Client: My target is homogentisate 1,2-dioxygenase from Alphaproteobacteria: MLLAALLLAQTAPCTAMDANLPAPLAGWTSSAPHPGLMLGHATTLDISGYAAMSRTDFTVTEAGMYGVALDQGGWIDVAPKGRASLTSVGHGHGPECSTIRKIVRFALKPGVYTLTLSKLTKAPRVMLIRDGG

The starting design is an antibody Fv: VH: QVQLVQSGAEVKKPGASVKVSCKGSGYTFTFGQIHWVRQAPGQRLEWIGEIVPVFRETKYNQKFKGRVTLTVDISASTAYMELSSLRSEDTAVYYCARSLQQPAFDIWGQGTLVTVSS VL: DVVMTQSPLSLPVTPGEPASISCRSSQSLLYSDGESELNWYLQKPGQSPQLLIYGVSDRFSGVPDRFSGSGSGTDFTLKISRVEAEDVGVYYCMQDYYYPLTFGQGTKVEIK

Co-folded model of the target and the binder:
Amino acid sequence: MLLAALLLAQTAPCTAMDANLPAPLAGWTSSAPHPGLMLGHATTLDISGYAAMSRTDFTVTEAGMYGVALDQGGWIDVAPKGRASLTSVGHGHGPECSTIRKIVRFALKPGVYTLTLSKLTKAPRVMLIRDGG
Amino acid sequence: QVQLVQSGAEVKKPGASVKVSCKGSGYTFTFGQIHWVRQAPGQRLEWIGEIVPVFRETKYNQKFKGRVTLTVDISASTAYMELSSLRSEDTAVYYCARSLQQPAFDIWGQGTLVTVSS
Amino acid sequence: DVVMTQSPLSLPVTPGEPASISCRSSQSLLYSDGESELNWYLQKPGQSPQLLIYGVSDRFSGVPDRFSGSGSGTDFTLKISRVEAEDVGVYYCMQDYYYPLTFGQGTKVEIK
Repeated sequence: MLLAALLLAQTAPCTAMDANLPAPLAGWTSSAPHPGLMLGHATTLDISGYAAMSRTDFTVTEAGMYGVALDQGGWIDVAPKGRASLTSVGHGHGPECSTIRKIVRFALKPGVYTLTLSKLTKAPRVMLIRDGG
Repeated sequence: QVQLVQSGAEVKKPGASVKVSCKGSGYTFTFGQIHWVRQAPGQRLEWIGEIVPVFRETKYNQKFKGRVTLTVDISASTAYMELSSLRSEDTAVYYCARSLQQPAFDIWGQGTLVTVSS
Repeated sequence: DVVMTQSPLSLPVTPGEPASISCRSSQSLLYSDGESELNWYLQKPGQSPQLLIYGVSDRFSGVPDRFSGSGSGTDFTLKISRVEAEDVGVYYCMQDYYYPLTFGQGTKVEIK
């Protein structure tokens, strides 16, 4: 008799979304309002209903690996301002039981960048993070 | 043009190890990440794991726990999959594949047949 | 692991006729944003798989518009509006929400 074994591969359901984020992602649940995109703090950007896009500038002061966390599917482009989009160096899911849908990673030098989010279905919640510095 | 080119077919005995290579060309190898997928005869595709070359970060299908190791040699633009303690059920075609922003595999290698028989 | 179940497993078609392939997941692939993601691949005879559709409905570069994807949650569909001889092969769905990434059994499309 092994009926219970058929379902034991499933993990327990999430009890609360975003409750146990890893420390580098802790700013995702911050309710503190910050104008625009700020390292380590989530923000909700306006969406152009026309193009299902959101675009904003941000500044990088230290060279390194950065992640863009996003609360939905879509495409994440990071470009030095006025230049062509960079190719990402990695990607992954957000943590289990989180509202982070994906994190896409880029190698960035100091400078001003444009973040373009496309193929959006709603106003995006987004956060810029620094990989282990 | 963007390509992934894999090493040739291997014949192994049970208990041995195999190391399959996957060389990228036509793009900067640190862009995106490499997945490994196998297909046993008459069976569905099975995801083995992934590696992010720039960070050497790996994630494995727990079915292969302790038997699979994914590595890269960035200077050679090459990813490797090593599978140890081979069993006859490991007989399959092994593929490498690339993804950029999500696990949608846009470029695949040609496949490497690994045959495990006594 | 999330089990992906395709139907039918064998699909003989007449050239020029439509074809429809179902893919069902054992767990909801519904993200907190109310959207799902699912990928479709075609493996032509003697070839490696190739990407057709990603994100449920987005055609990969160079994929003809006779291919379309739809669905959400647990139920997804790939449609071919007019099957051509070059479309023969095995079609696989793949979920990319849960680790490990998992594929359906495949649907063999062949000309009858």

How does it sit on the target?

Consultant: All structures and outcomes here are model predictions, untested by experiment. Numbering runs sequentially along each chain; binder residues carry HC (heavy chain) or LC (light chain), and unlabelled residues are the target's.

The HC loops lie along T87 to H91, with HC Q101 reaching W75, I76 and V104, and HC E57 pairing with R105. The LC meets H93 and sets acidic side chains against R101 and K119. Each step is compared with the template, the best design so far.

Client: What about Q to N at position 33 of the HC?

Consultant: HC Q33 rests against H91 and hydrogen-bonds to its backbone. Predicted affinity increases greatly, and this becomes the template. Asparagine keeps both contacts, while HC F31 gains V89 and HC P103 gains H93, though LC Y97 loses its bond to H93. The shorter side chain may let neighbouring loops settle closer.

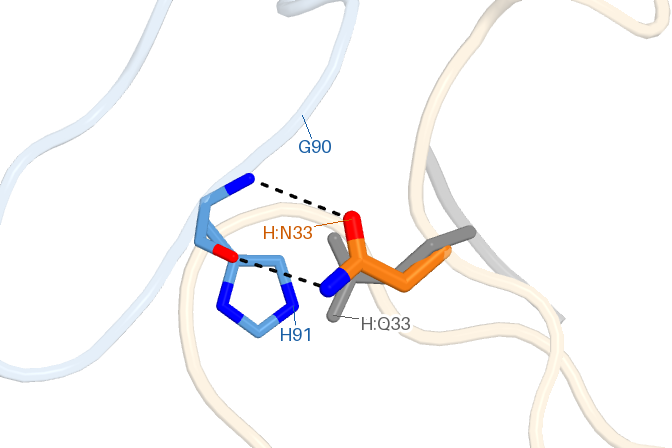
Q to N at HC position 33 beside G90 and H91, with the old side chain gray, the new orange and target residues blue. Throughout, dashed lines are the polar contacts of just the one model drawn; the text counts only contacts that most of the models share.

Client: And E to Y at HC position 57?

Consultant: HC E57 forms a salt bridge with R105. The variant is expected to be a weaker binder, so the template stays. Tyrosine finds no lasting contact, and HC P103 leaves H91 and H93. Losing the charge pair is the likely cost.

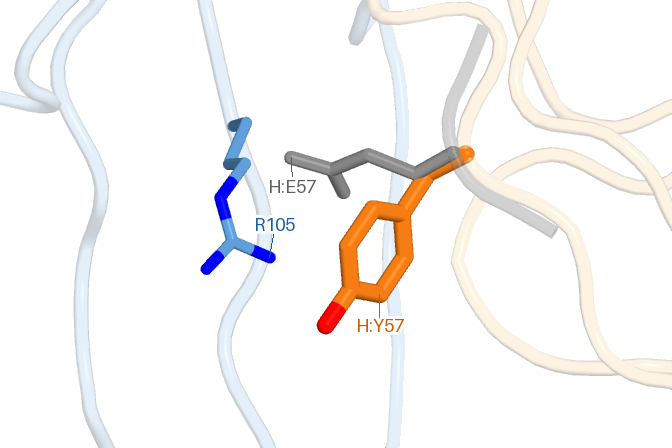
E to Y at HC position 57, with R105.

Client: What does S to T at HC position 99 do?

Consultant: HC S99 nestles against H91 and hydrogen-bonds to it. Predicted affinity decreases, and serine stays. Threonine keeps the bond but loses the close fit, and HC L100 loses its backbone bond to S88. The extra methyl group probably crowds the loop.

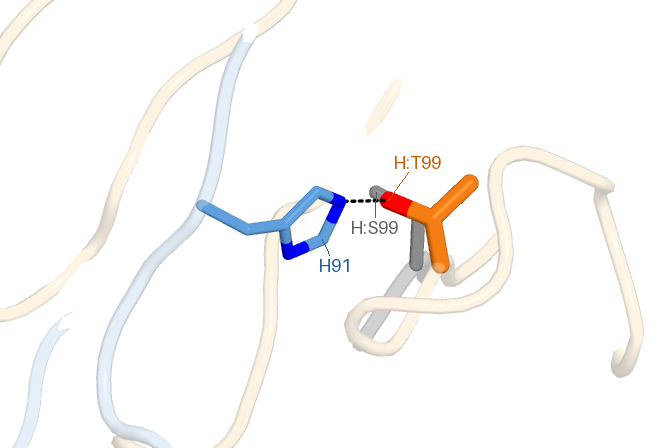
S to T at HC position 99, with H91.

Client: Suppose F to R at HC position 55 comes with Y to R at LC position 31?

Consultant: HC F55 lies against M65, V89 and R105, and LC Y31 against R101. Predicted affinity is about the same, and neither swap is kept. HC R55 forms a salt bridge with D131, while LC R31 bonds to the backbone of target S98. New polar contacts may offset the lost aromatic ones.

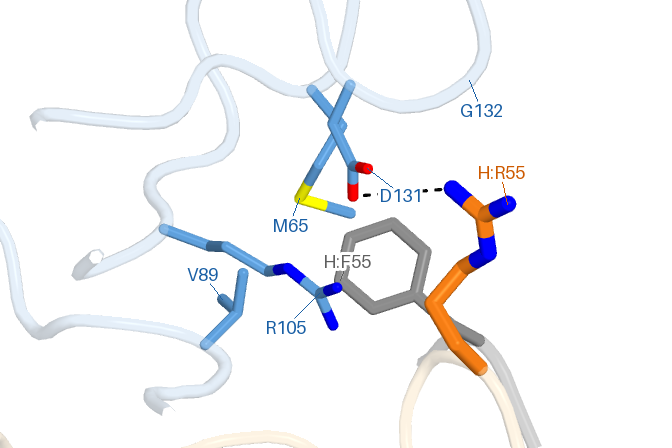
F to R at HC position 55, with M65, V89, R105 and D131.

Client: How about A to Y at HC position 104?

Consultant: HC A104 has no stable target contact. This step is expected to give a stronger binder, which becomes the template. Tyrosine only grazes W75, but HC Q102 gains a hydrogen bond to K102 and LC D33 a salt bridge to K122, while LC Y54 loses its bond to K119. The benefit may be indirect, through a shift in the loops.

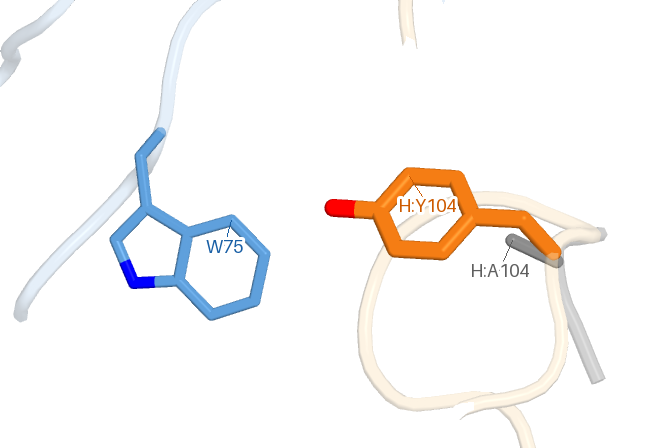
A to Y at HC position 104, with W75.

Client: And in the LC, Y to Q at position 54 with Y to S at position 98?

Consultant: LC Y54 now just brushes K119, and LC Y98 has no consistent contact. Predicted affinity increases, so both swaps carry forward. LC Q54 still brushes K119, LC S98 skims H93, and LC S32 now meets M17. Shedding bulky rings may ease the fit, but these light contacts explain little, and neither swap can be credited alone.

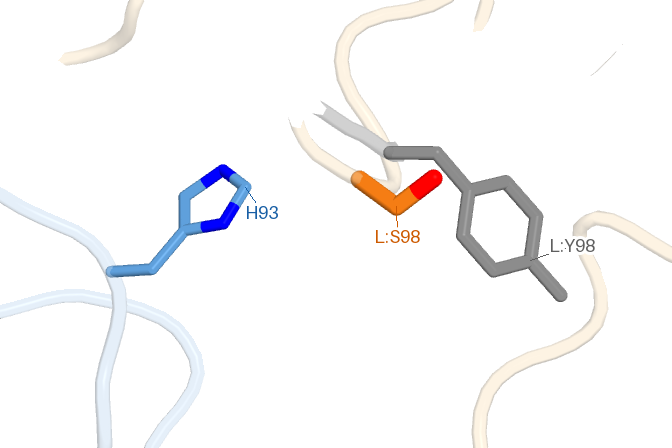
Y to S at LC position 98, with H93.

Client: What about S to F at LC position 32 with Y to P at LC position 99?

Consultant: LC S32 touches M17, and LC Y99 leans on H93. Predicted affinity is essentially unchanged, and the template stands. Phenylalanine keeps the M17 contact, while proline gives up H93. Either both positions are tolerant or the effects cancel.

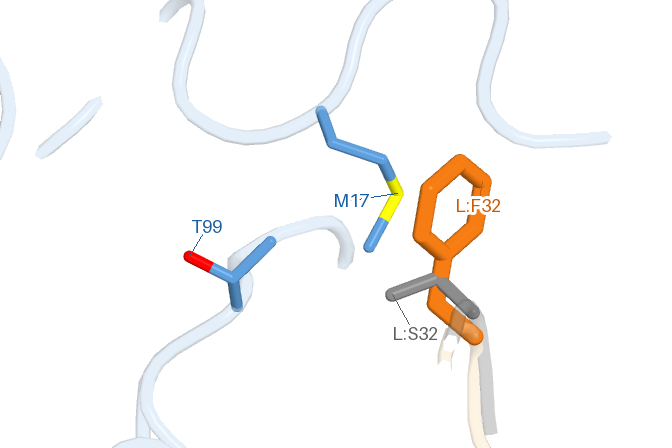
S to F at LC position 32, with target M17 and T99.

Client: What happens with D to E at LC position 33?

Consultant: LC D33 forms salt bridges with R101 and K122. Predicted affinity decreases, so aspartate stays. Glutamate loses both bridges and only skims T121. With the charge unchanged, the extra length probably misplaces the carboxylate.

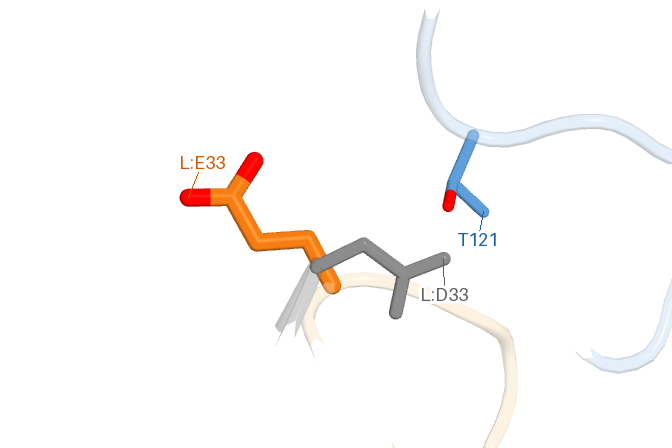
D to E at LC position 33 near T121, with the old binder laid onto the new pose.

Client: And D to R at LC position 96?

Consultant: LC D96 bonds to H93 through its backbone. A much weaker binder is expected, and the swap is dropped. That bond survives, but arginine puts a positive charge near R101, and HC N33 loses a hydrogen bond to H91. Repulsion plausibly unsettles the wider interface.

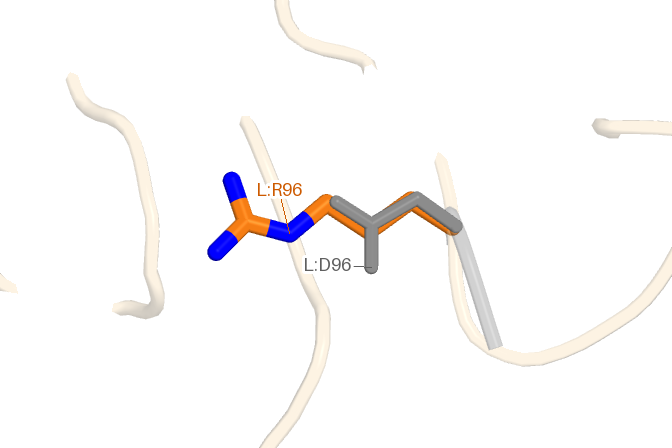
D to R at LC position 96, with no target residue close enough to draw.

Client: What if T to Y at HC position 30 accompanies S to T at HC position 99?

Consultant: HC T30 lightly touches S88 and V89, while HC S99 holds H91. Predicted affinity decreases sharply, and neither is kept. Tyrosine settles against V89, but threonine again loses the close fit to H91, and bonds from HC N33 to H91 and HC Q102 to K102 disappear. Given its earlier result, threonine probably contributes; tyrosine's share is unclear.

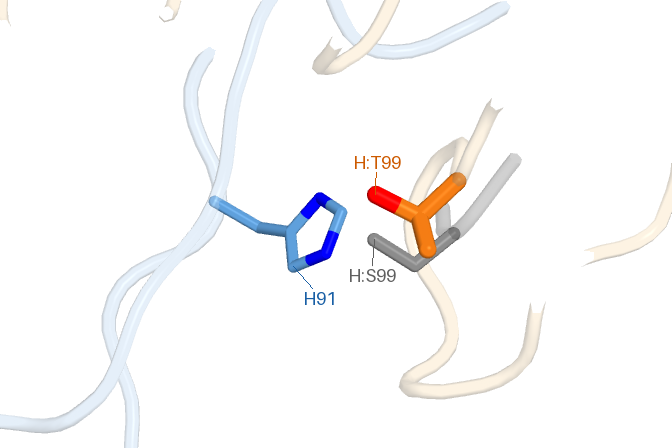
S to T at HC position 99, shown beside H91.

Client: How does Q to N at HC position 101 fare?

Consultant: HC Q101 fits against W75, I76 and V104 and hydrogen-bonds to the I76 backbone. The variant is expected to be a far weaker binder, so glutamine remains. Asparagine loses all those contacts and bonds to S88 instead. It seems too short to deliver its amide to the same spot.

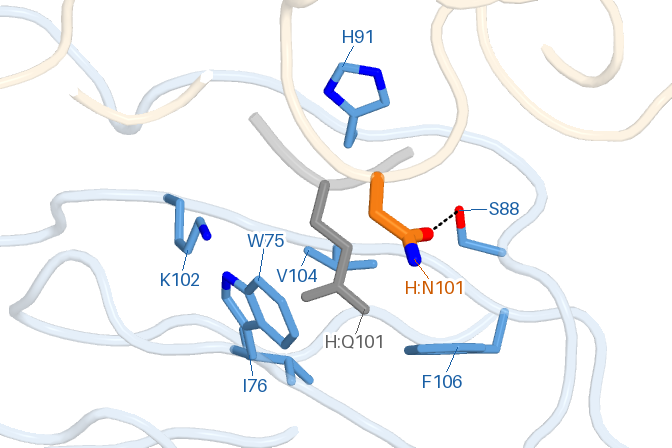
Q to N at HC position 101, with W75, I76, S88 and V104.

Client: And Y to R at LC position 31 with D to H at LC position 96?

Consultant: LC Y31 rests against R101, and LC D96 makes its backbone bond to H93. Predicted affinity decreases steeply, leaving the template as it is. Histidine keeps that bond, but LC R31 now sits against the like-charged R101. Adding a positive charge while removing a nearby acid probably suits this patch poorly, though the two effects cannot be separated.

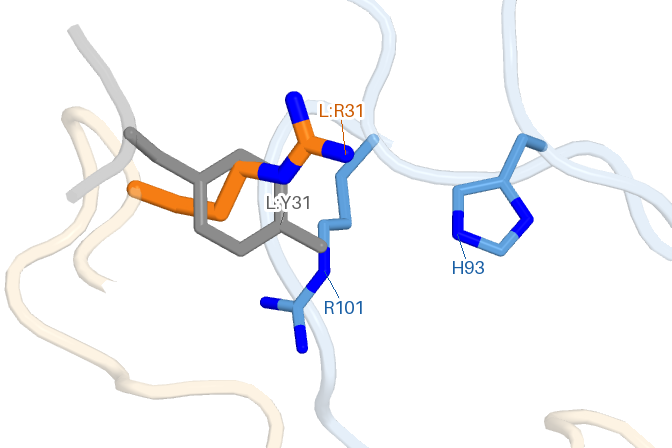
Y to R at LC position 31, with H93 and R101.

Client: What about F to N at HC position 55?

Consultant: HC F55 covers M65, V89 and R105. Predicted affinity holds roughly level, and phenylalanine stays. Asparagine makes no persistent contact, while HC V54 picks up M65. The ring apparently matters less than its contacts suggest.

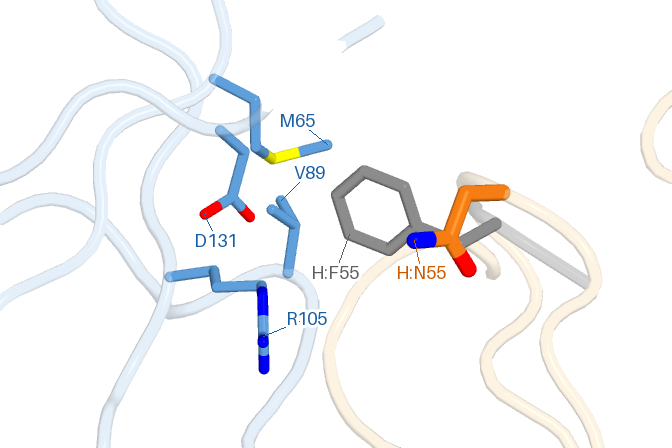
F to N at HC position 55, with M65, V89, R105 and D131.

Client: And S to Q at HC position 99?

Consultant: HC S99 sits snugly against H91, sharing a hydrogen bond. Predicted affinity decreases greatly, so serine is retained. Glutamine hardly contacts H91, and both HC G32 and HC L100 lose their backbone bonds to S88. As with threonine, extra bulk probably displaces the loops.

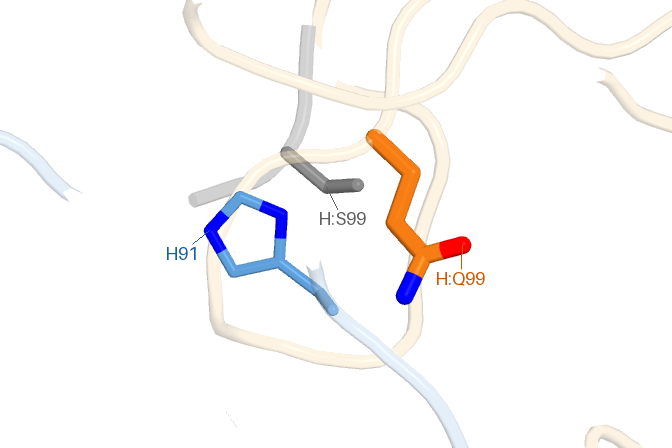
S to Q at HC position 99, with H91.

Client: Which design is best overall?

Consultant: The template with Q to N at position 33 and A to Y at position 104 in the HC, plus Y to Q at position 54 and Y to S at position 98 in the LC. It is expected to be a much stronger binder than the start: VH: QVQLVQSGAEVKKPGASVKVSCKGSGYTFTFGNIHWVRQAPGQRLEWIGEIVPVFRETKYNQKFKGRVTLTVDISASTAYMELSSLRSEDTAVYYCARSLQQPYFDIWGQGTLVTVSS VL: DVVMTQSPLSLPVTPGEPASISCRSSQSLLYSDGESELNWYLQKPGQSPQLLIQGVSDRFSGVPDRFSGSGSGTDFTLKISRVEAEDVGVYYCMQDYSYPLTFGQGTKVEIK

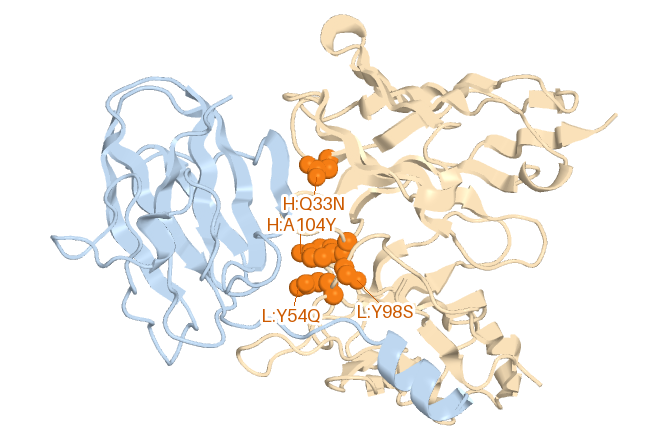
The final complex, with the target pale blue, the binder pale orange and side chains that differ from the start as orange spheres.

Client: So what does this target want from a binder?

Consultant: The predictions favor short polar side chains at H91, namely HC N33 and HC S99, and the longer HC Q101 reaching W75, I76 and V104. They favor acids facing the basic residues: HC E57 at R105, LC D33 at R101 and K122, and LC E37 and LC D96 near R101. They also prefer tyrosine at HC position 104 and, as a pair, LC Q54 and LC S98, while HC position 55 looks tolerant.

They argue against enlarging HC S99, shortening HC Q101, lengthening LC D33, trading HC E57 for tyrosine, or bringing positive charge close to R101.